The target is a helix-turn-helix protein from Lactobacillales.

Target sequence: MPIDQMMTLKSLRVRIGMTQQAVANEIGVDRQTIGRWEKDSSSMPVKFMYSFSKLYKYPMDRIFFGDSIALSDKIK

Starting nanobody (VHH), numbered sequentially along the chain: QLQLVESGGGLVQAGGSMRLSCAASGSISRSVMGWHRQAPGKQRELVAAINRGGTYYDDSVKGRFTISRDNTKNTVYLQMNSLKVEDTAVYYCARLSSYNPSYDYWGQGTQVTVSS

Predicted complex (target, then binder):
């Protein structure tokens, strides 16, 4: 899958119209944690990959997990 | 149809190291690849994953385990250091492509036994 066809966590949340607080409630973490992971999920415990894939009903291999700044640098 | 074959398991003393390999029959360069483990009487748990964005770990193995891959050999590795008895499990390689784990592709597993 080309990396430019992947969706970020923020893009998926916005696409389905959820607030960060609503996502935090569903995932079982605080809102500030959702905000951090939307910028950089490098330190996110790996089990949450399934949690987001299930919440957003989006295939895990099409979701970008990682540092969004580093991703931007690589696709240039 | 993708096939995954794990190797490298065995018996190791606590504090020791072991490297697992997972050979894929096709390209994995664009996939999310993961290592799961299942201890006796416990549920299978994802302990490490690798994608194009980086590497990801369960808190119980962070700093001790390193996932990597060689895309030219279609192979994923799990380097396990500072092994503990609690790491004893069957380790499975998987391609994680669905939000439902029952549709992911799985290897047959390799036993890792850590003795005190």
């Amino acid at each position: 899958m080309p990396i430019d066809q992947m969706m970020t966590l923020k893009s998926l949340r916005v696409r389905i119209g959820m607030t960060q607080q609503a996502v935090a409630n569903e995932i079982g973490v605080d809102r500030q944690t959702i905000g951090r992971w939307e910028k950089d999920s490098s330190s996110m415990p790996v089990k949450f990959m399934y949690s987001f894939s299930k919440l957003y009903k989006y295939p895990m291999d099409r979701i970008f997990f990682g540092d969004s700044i580093a991703l931007s640098d690589k696709i240039k | 149809q993708l096939q995954l074959v794990e190797s490298g398991g065995g018996l190791v003393q606590a504090g020791g190291s072991m490297r697992l390999s997972c050979a894929a029959s096709g390209s994995i360069s664009r996939s999310v690849m993961g290592w799961h483990r299942q201890a006796p009487g416990k549920q299978r748990e994802l302990v490490a994953a690798i994608n194009r964005g980086g590497t990801y770990y369960d808190d119980s193995v962070k700093g001790r385990f390193t996932i990597s891959r060689d895309n030219t050999k279609n192979t994923v590795y799990l380097q396990m250091n500072s092994l503990k008895v609690e790491d004893t499990a069957v380790y499975y390689c998987a391609r994680l492509s669905s939000y439902n784990p029952s549709y992911d592709y799985w290897g047959q597993g390799t036993q890792v036994t850590v003795s005190s």

All structures and outcomes here are computed by a model, not measured in an experiment.

## Step 1: Y57→I

Binder Y57, in CDR2, makes a backbone-to-backbone hydrogen bond with target V46. Y57→I is predicted to be strongly deleterious, so the starting design remains the current lead. The model can no longer place the binder reliably. A backbone bond alone does not explain this, though β-branched isoleucine may lack some support that the ring gives this strand.

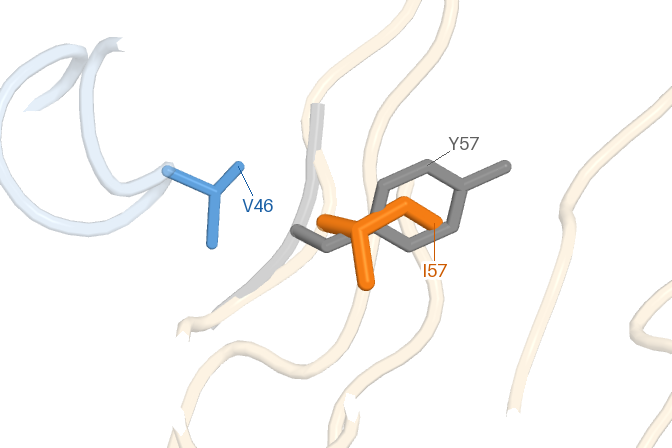
Y57→I overlaid on the earlier pose near target V46, with the old side chain gray, the new one orange and target residues blue. Only one of the repeated predictions is pictured each time, with dashes for its possible hydrogen bonds; the text follows the consensus of the predictions, so the two can differ.

## Step 2: R52→N

In CDR2, R52 hydrogen-bonds to the backbone of target M1 and rests against target I3. R52→N is predicted to be beneficial and joins the current lead. N52 only grazes M1, while binder R30 gains a backbone-to-backbone hydrogen bond with it. The shorter side chain may let the target's N-terminus settle against CDR1.

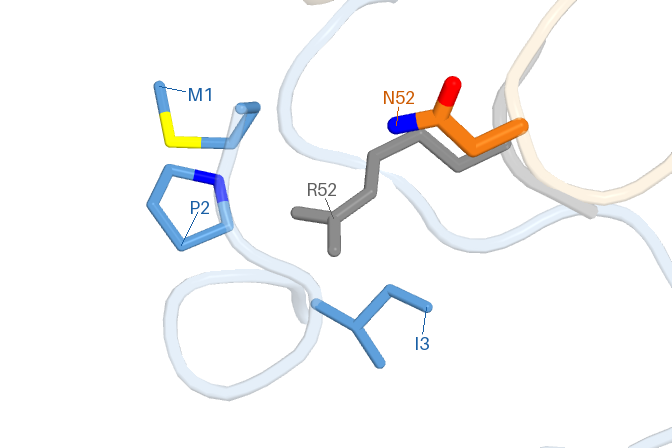
R52→N beside target M1, P2 and I3.

## Step 3: N51→W, L96→R, S97→H and Y99→Q

N51, in CDR2, lightly touches target M49 and F65. In CDR3, L96 lies against target M60, S97 skims target P59, M60 and D61, and Y99 leans on the region around target S53 and K57. With all four mutated, the design comes out far behind in the prediction and is dropped. No dependable binding mode emerges. Arginine may suit the nonpolar M60 poorly, or tryptophan may be too large, but the effects cannot be separated.

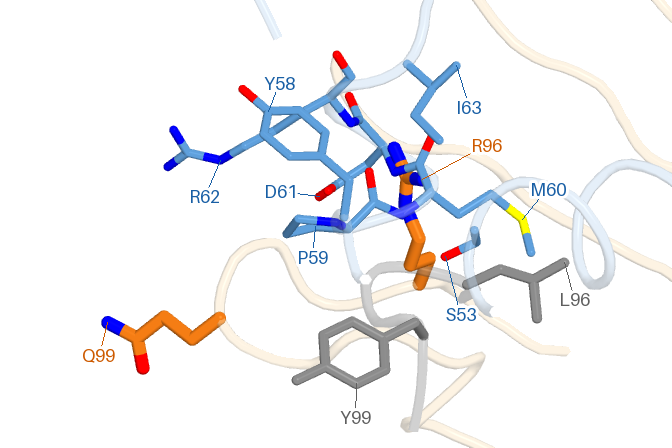
Y99→Q and L96→R overlaid on the earlier pose, with target S53 and Y58 through I63.

## Step 4: Y57→E

Y57→E puts a negative charge on the CDR2 residue whose backbone pairs with target V46. It is predicted to be very harmful, and tyrosine stays. The binder's placement again becomes uncertain. Since nonpolar and charged replacements fare alike, losing the tyrosine is probably the shared problem.

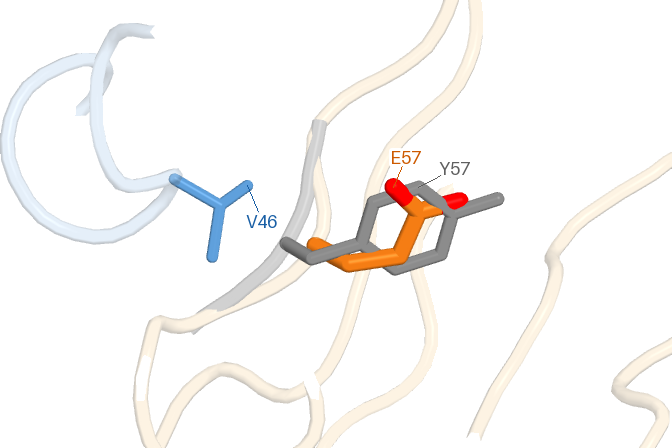
Y57→E overlaid on the earlier pose near target V46.

## Step 5: Y56→N

Y56, also in CDR2, contacts target S42, V46, M49 and F65 and hydrogen-bonds to the F65 backbone. The Y56→N variant is predicted to bind better and becomes the current lead. N56 still touches V46 and M49 but now bonds to the backbone of target S41 and M44, while binder L96 gains contact with target Y50. A compact amide that can both donate and accept hydrogen bonds seems well matched to this loop's exposed backbone.

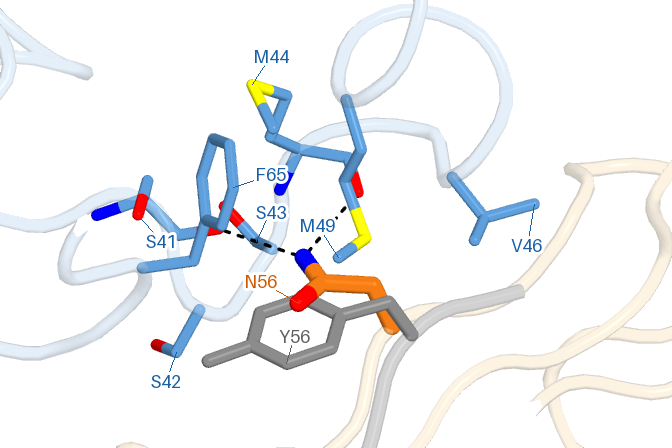
Y56→N among target S41 through M44, V46, M49 and F65.

## Step 6: R30→N

In CDR1, R30 pairs its backbone with that of target M1 and lies against target M1 and P2. R30→N is predicted to be neutral and is not adopted. N30 loses P2 but keeps both interactions with M1, which suggests that the long arginine side chain adds little.

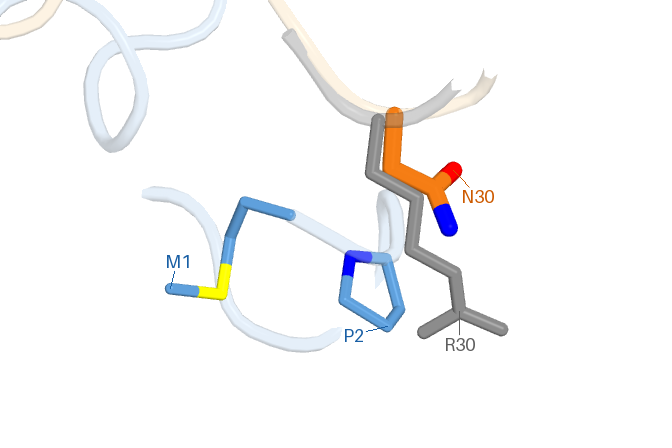
R30→N beside target M1 and P2.

## Step 7: R30→Y, V32→K, A49→M and S98→H

In CDR1, R30 meets target M1 and P2, and V32 sits against target M60 and D61. Binder A49, in CDR2, contacts target M49, while S98, in CDR3, brushes target Y50, S53 and M60. The combined variant is much less likely to bind, by the model, and is discarded. Its position on the target is unresolved. Charge at binder position 32 or bulk at 49 could disrupt nonpolar packing, though neither is tested alone.

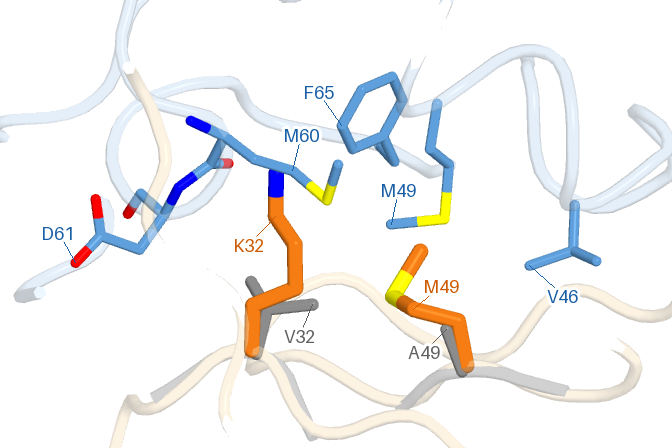
V32→K and A49→M overlaid on the earlier pose, with target V46, M49, M60, D61 and F65.

## Step 8: N51→T

Binder N51 makes only glancing contact with target M49 and F65. N51→T is predicted to be helpful and is carried forward. T51 forms a hydrogen bond to the F65 backbone, although binder L96 loses its contact with target Y50. Threonine's hydroxyl may be better placed than the amide to meet that backbone.

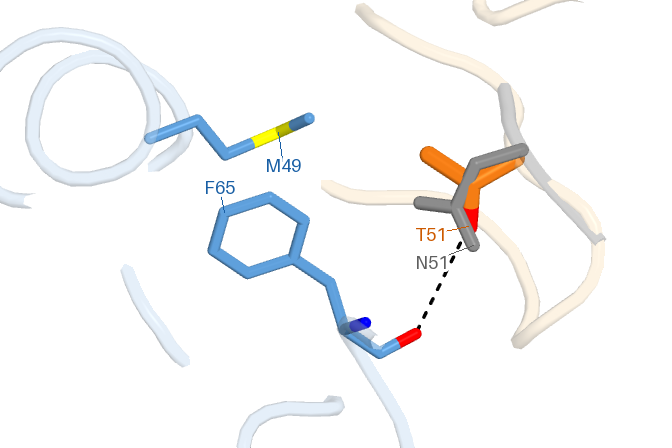
N51→T beside target M49 and F65.

## Step 9: R30→N

R30→N is tried again with T51 in place, where the arginine still contacts target M1 and P2. The variant comes out level in the prediction, so the current lead keeps R30. As before, N30 retains the contact and backbone bond with M1, and the lost P2 contact appears dispensable.

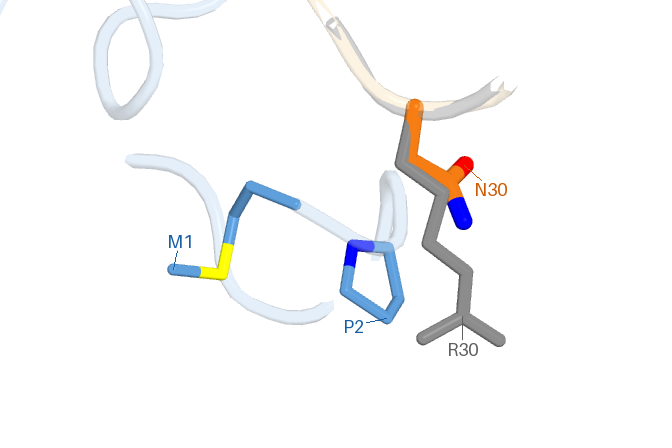
R30→N with target M1 and P2.

## Step 10: N56→Y

N56→Y restores the original tyrosine, replacing the amide that bonds to the backbone of target S41 and M44 and touches target V46 and M49. The reversal is predicted to be strongly deleterious, and N56 stays. Tyrosine recovers its contacts with target S42 and F65, including the F65 backbone bond, but the bonds to S41 and M44 vanish and binder D59 leaves target P45. As in step 5, bonding to this loop seems worth more than a ring's broader contact.

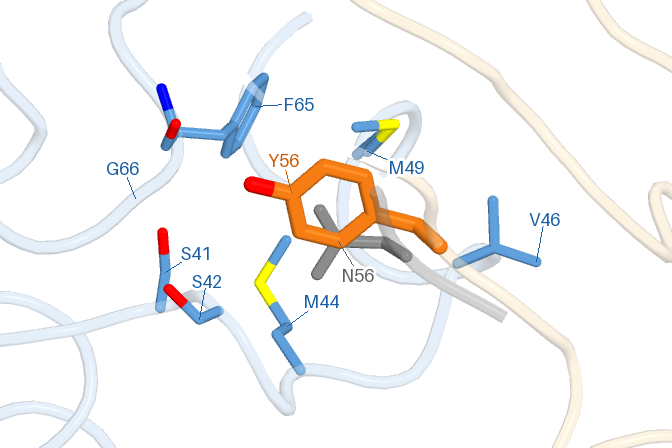
N56→Y among target S41, S42, M44, V46, M49, F65 and G66.

## Step 11: S102→D

S102, in CDR3, has no consistent contact with the target. S102→D is predicted to be harmless but brings no gain and is left out. Aspartate finds no steady partner either, which probably explains why the added charge matters so little.

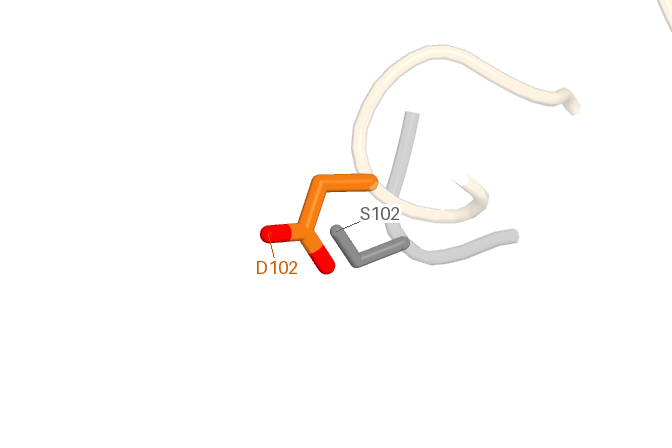
S102→D, with no target residue near enough to draw.

## Step 12: S97→R

Binder S97 only skims target P59, M60 and D61. With S97→R, the design is predicted to bind about as well, and the current lead is unchanged. R97 makes backbone-to-backbone hydrogen bonds with M60 and D61. New bonds need not give a net gain, perhaps because the groups involved must give up bonds to water.

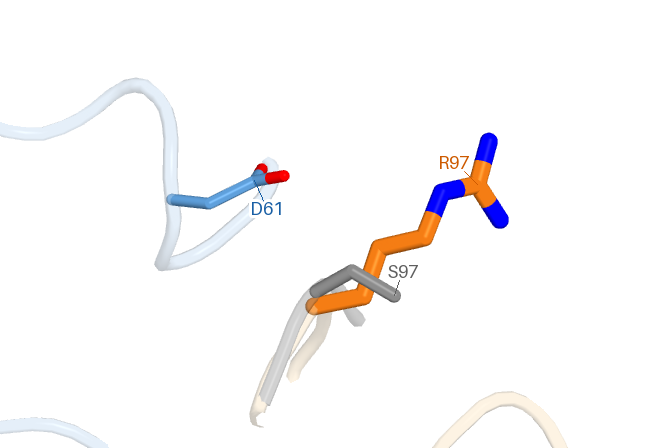
S97→R beside target D61.

## Step 13: R30→H

R30→H places an imidazole ring where arginine touches target M1 and P2. The mutation is predicted to be neutral and is set aside. Like asparagine, histidine loses P2 while preserving the contact and backbone bond with M1. This position appears to work mainly through its main chain.

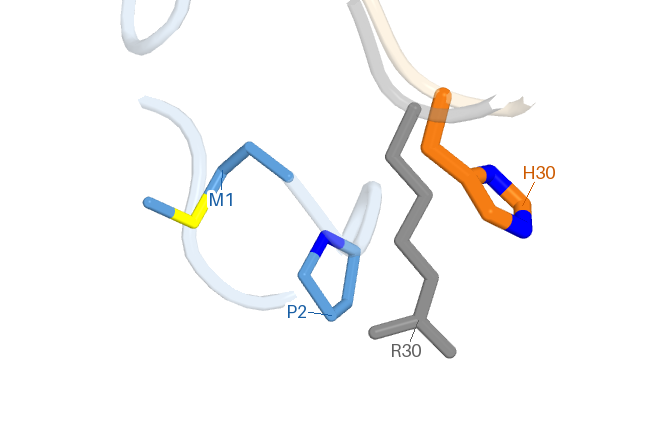
R30→H beside target M1 and P2.

## Step 14: N52→M, N56→V, Y57→V and S98→I

The three CDR2 residues all hydrogen-bond to target backbone in the current lead: N52 to M1, N56 to S41 and M44, and Y57 to V46. In CDR3, S98 grazes target Y50, S53 and M60. Together the mutations are predicted to be very harmful, and none is kept. The model finds no convincing arrangement for the complex. Valine cannot replace the side-chain bonds of N56, and losing Y57 is costly in steps 1 and 4, so both are plausible but unproven causes.

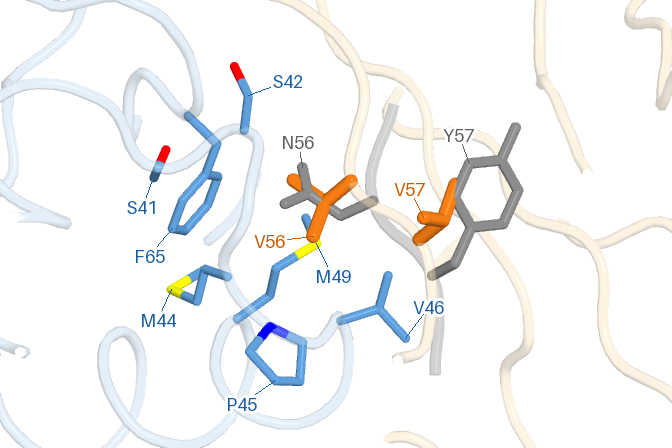
N56→V and Y57→V near target S41, S42, M44, P45, V46, M49 and F65.

## Step 15: G54→I

G54, in CDR2, lies just within reach of target F65. The G54→I variant is predicted to bind worse, so glycine remains. Isoleucine adds contacts with target S42 and G66, which do not explain the decline. The loop may need a backbone shape or close approach that glycine allows more readily.

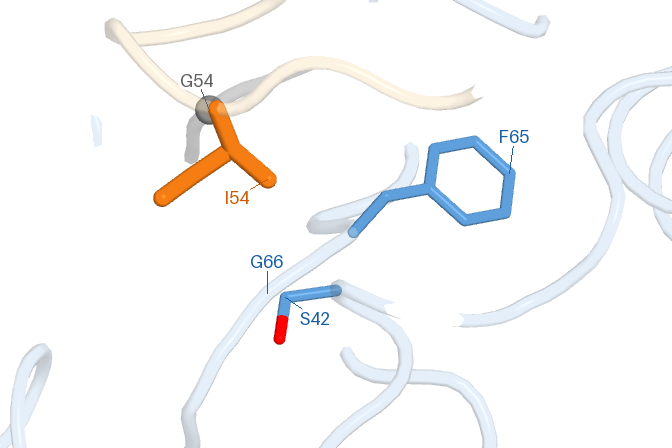
G54→I near target S42, F65 and G66.

## Step 16: Y99→H

In CDR3, Y99 rests on target S53, K54 and K57. Y99→H comes out even in the prediction and is not taken up. Histidine keeps S53 and K54, loses K57 and adds a backbone hydrogen bond to S53. Elsewhere, binder N56 loses contact with target M49, and binder D59 with target P45. The gains and losses may cancel, with the smaller ring covering enough of this helix end.

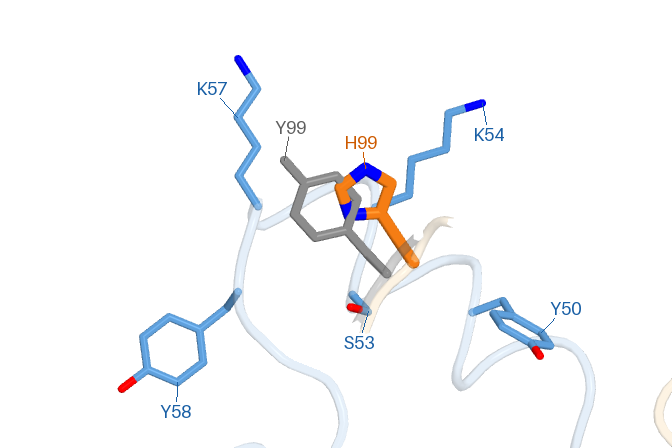
Y99→H near target Y50, S53, K54, K57 and Y58.

## Step 17: R30→N, V32→F, S97→K and D104→P

In CDR1, R30 contacts target M1 and P2, and V32 contacts target M60 and D61. In CDR3, S97 skims target P59 through D61, and D104 now only brushes target Y50. The combination comes out ahead in the prediction, and all four mutations enter the current lead.

F32 keeps valine's partners and also reaches target M6 and F65. K97 pairs its backbone with that of M60 and lies against D61, and N30 keeps the backbone bond with M1. P104 has no steady contact, binder P101 leaves Y50, and binder N56 gains a bond to the backbone of target S42.

Fuller coverage of a hydrophobic patch by phenylalanine is an appealing explanation, given that R30→N and the related S97→R are predicted to be neutral alone. No variant isolates V32→F, however, so the gain belongs to the set.

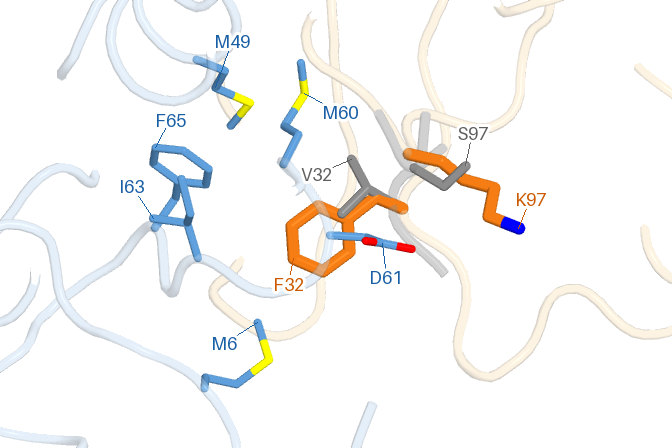
V32→F and S97→K among target M6, M49, M60, D61, I63 and F65.

## Step 18: G54→D

G54→D adds a carboxylate where the CDR2 glycine lightly touches target F65. The variant is far less likely to bind, by the model, and is rejected. There is no reliable complex from which to read new contacts. Taken with G54→I, this suggests that side chains fit poorly here, and partly burying a charge may add to the cost.

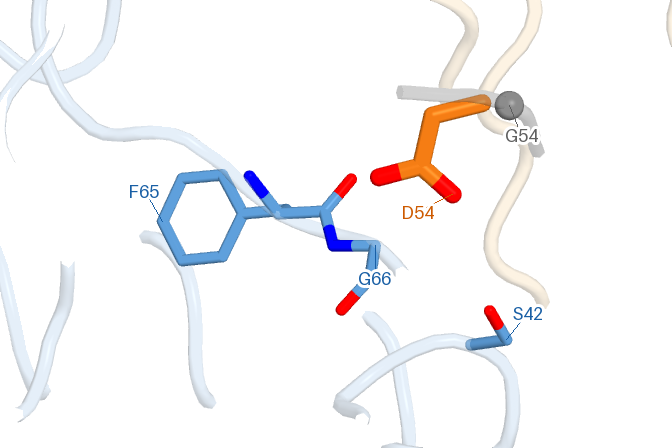
G54→D overlaid on the earlier pose near target S42, F65 and G66.

## The resulting design

The best design is the lead from step 17, carrying R30→N, V32→F, N51→T, R52→N, Y56→N, S97→K and D104→P. It is predicted to bind far better than the starting nanobody, and its interface is modelled with confidence.

Final sequence: QLQLVESGGGLVQAGGSMRLSCAASGSISNSFMGWHRQAPGKQRELVAAITNGGTNYDDSVKGRFTISRDNTKNTVYLQMNSLKVEDTAVYYCARLKSYNPSYPYWGQGTQVTVSS

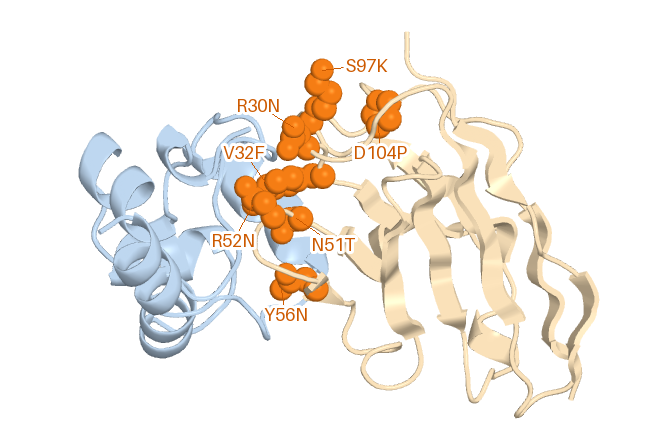
The whole final complex, with the target pale blue, the binder pale orange and side chains that differ from the start as orange spheres.

## What this target wants from a binder

The predictions favor small polar CDR2 side chains that can meet exposed target backbone. The clearest case is asparagine at binder position 56, which bonds to the target's S41–M44 loop. They also prefer threonine at 51 and asparagine at 52 to the starting residues, although neither is a prominent contact in the final complex.

The target's nonpolar surface is met by nonpolar side chains. Binder F32 spans target M6, M60 and F65, binder L96 meets target M60, binder A49 meets target M49, and framework L46 covers target V46 and Y50. Framework H36 hydrogen-bonds to target Y50, and framework K62 to the backbone of target S43. These roles rest on modelled contacts, as none of these positions is mutated alone.

There is more freedom at binder positions 30 and 97, whose hydrogen bonds use the main chain, at 99, where tyrosine or histidine serves, and at 102, which lacks a steady contact. The predictions argue against replacing binder Y57 or G54 and against returning to tyrosine at 56. More tentatively, they disfavor positive charge at 32 or 96 and added bulk at 49 or 51, changes seen only in combinations.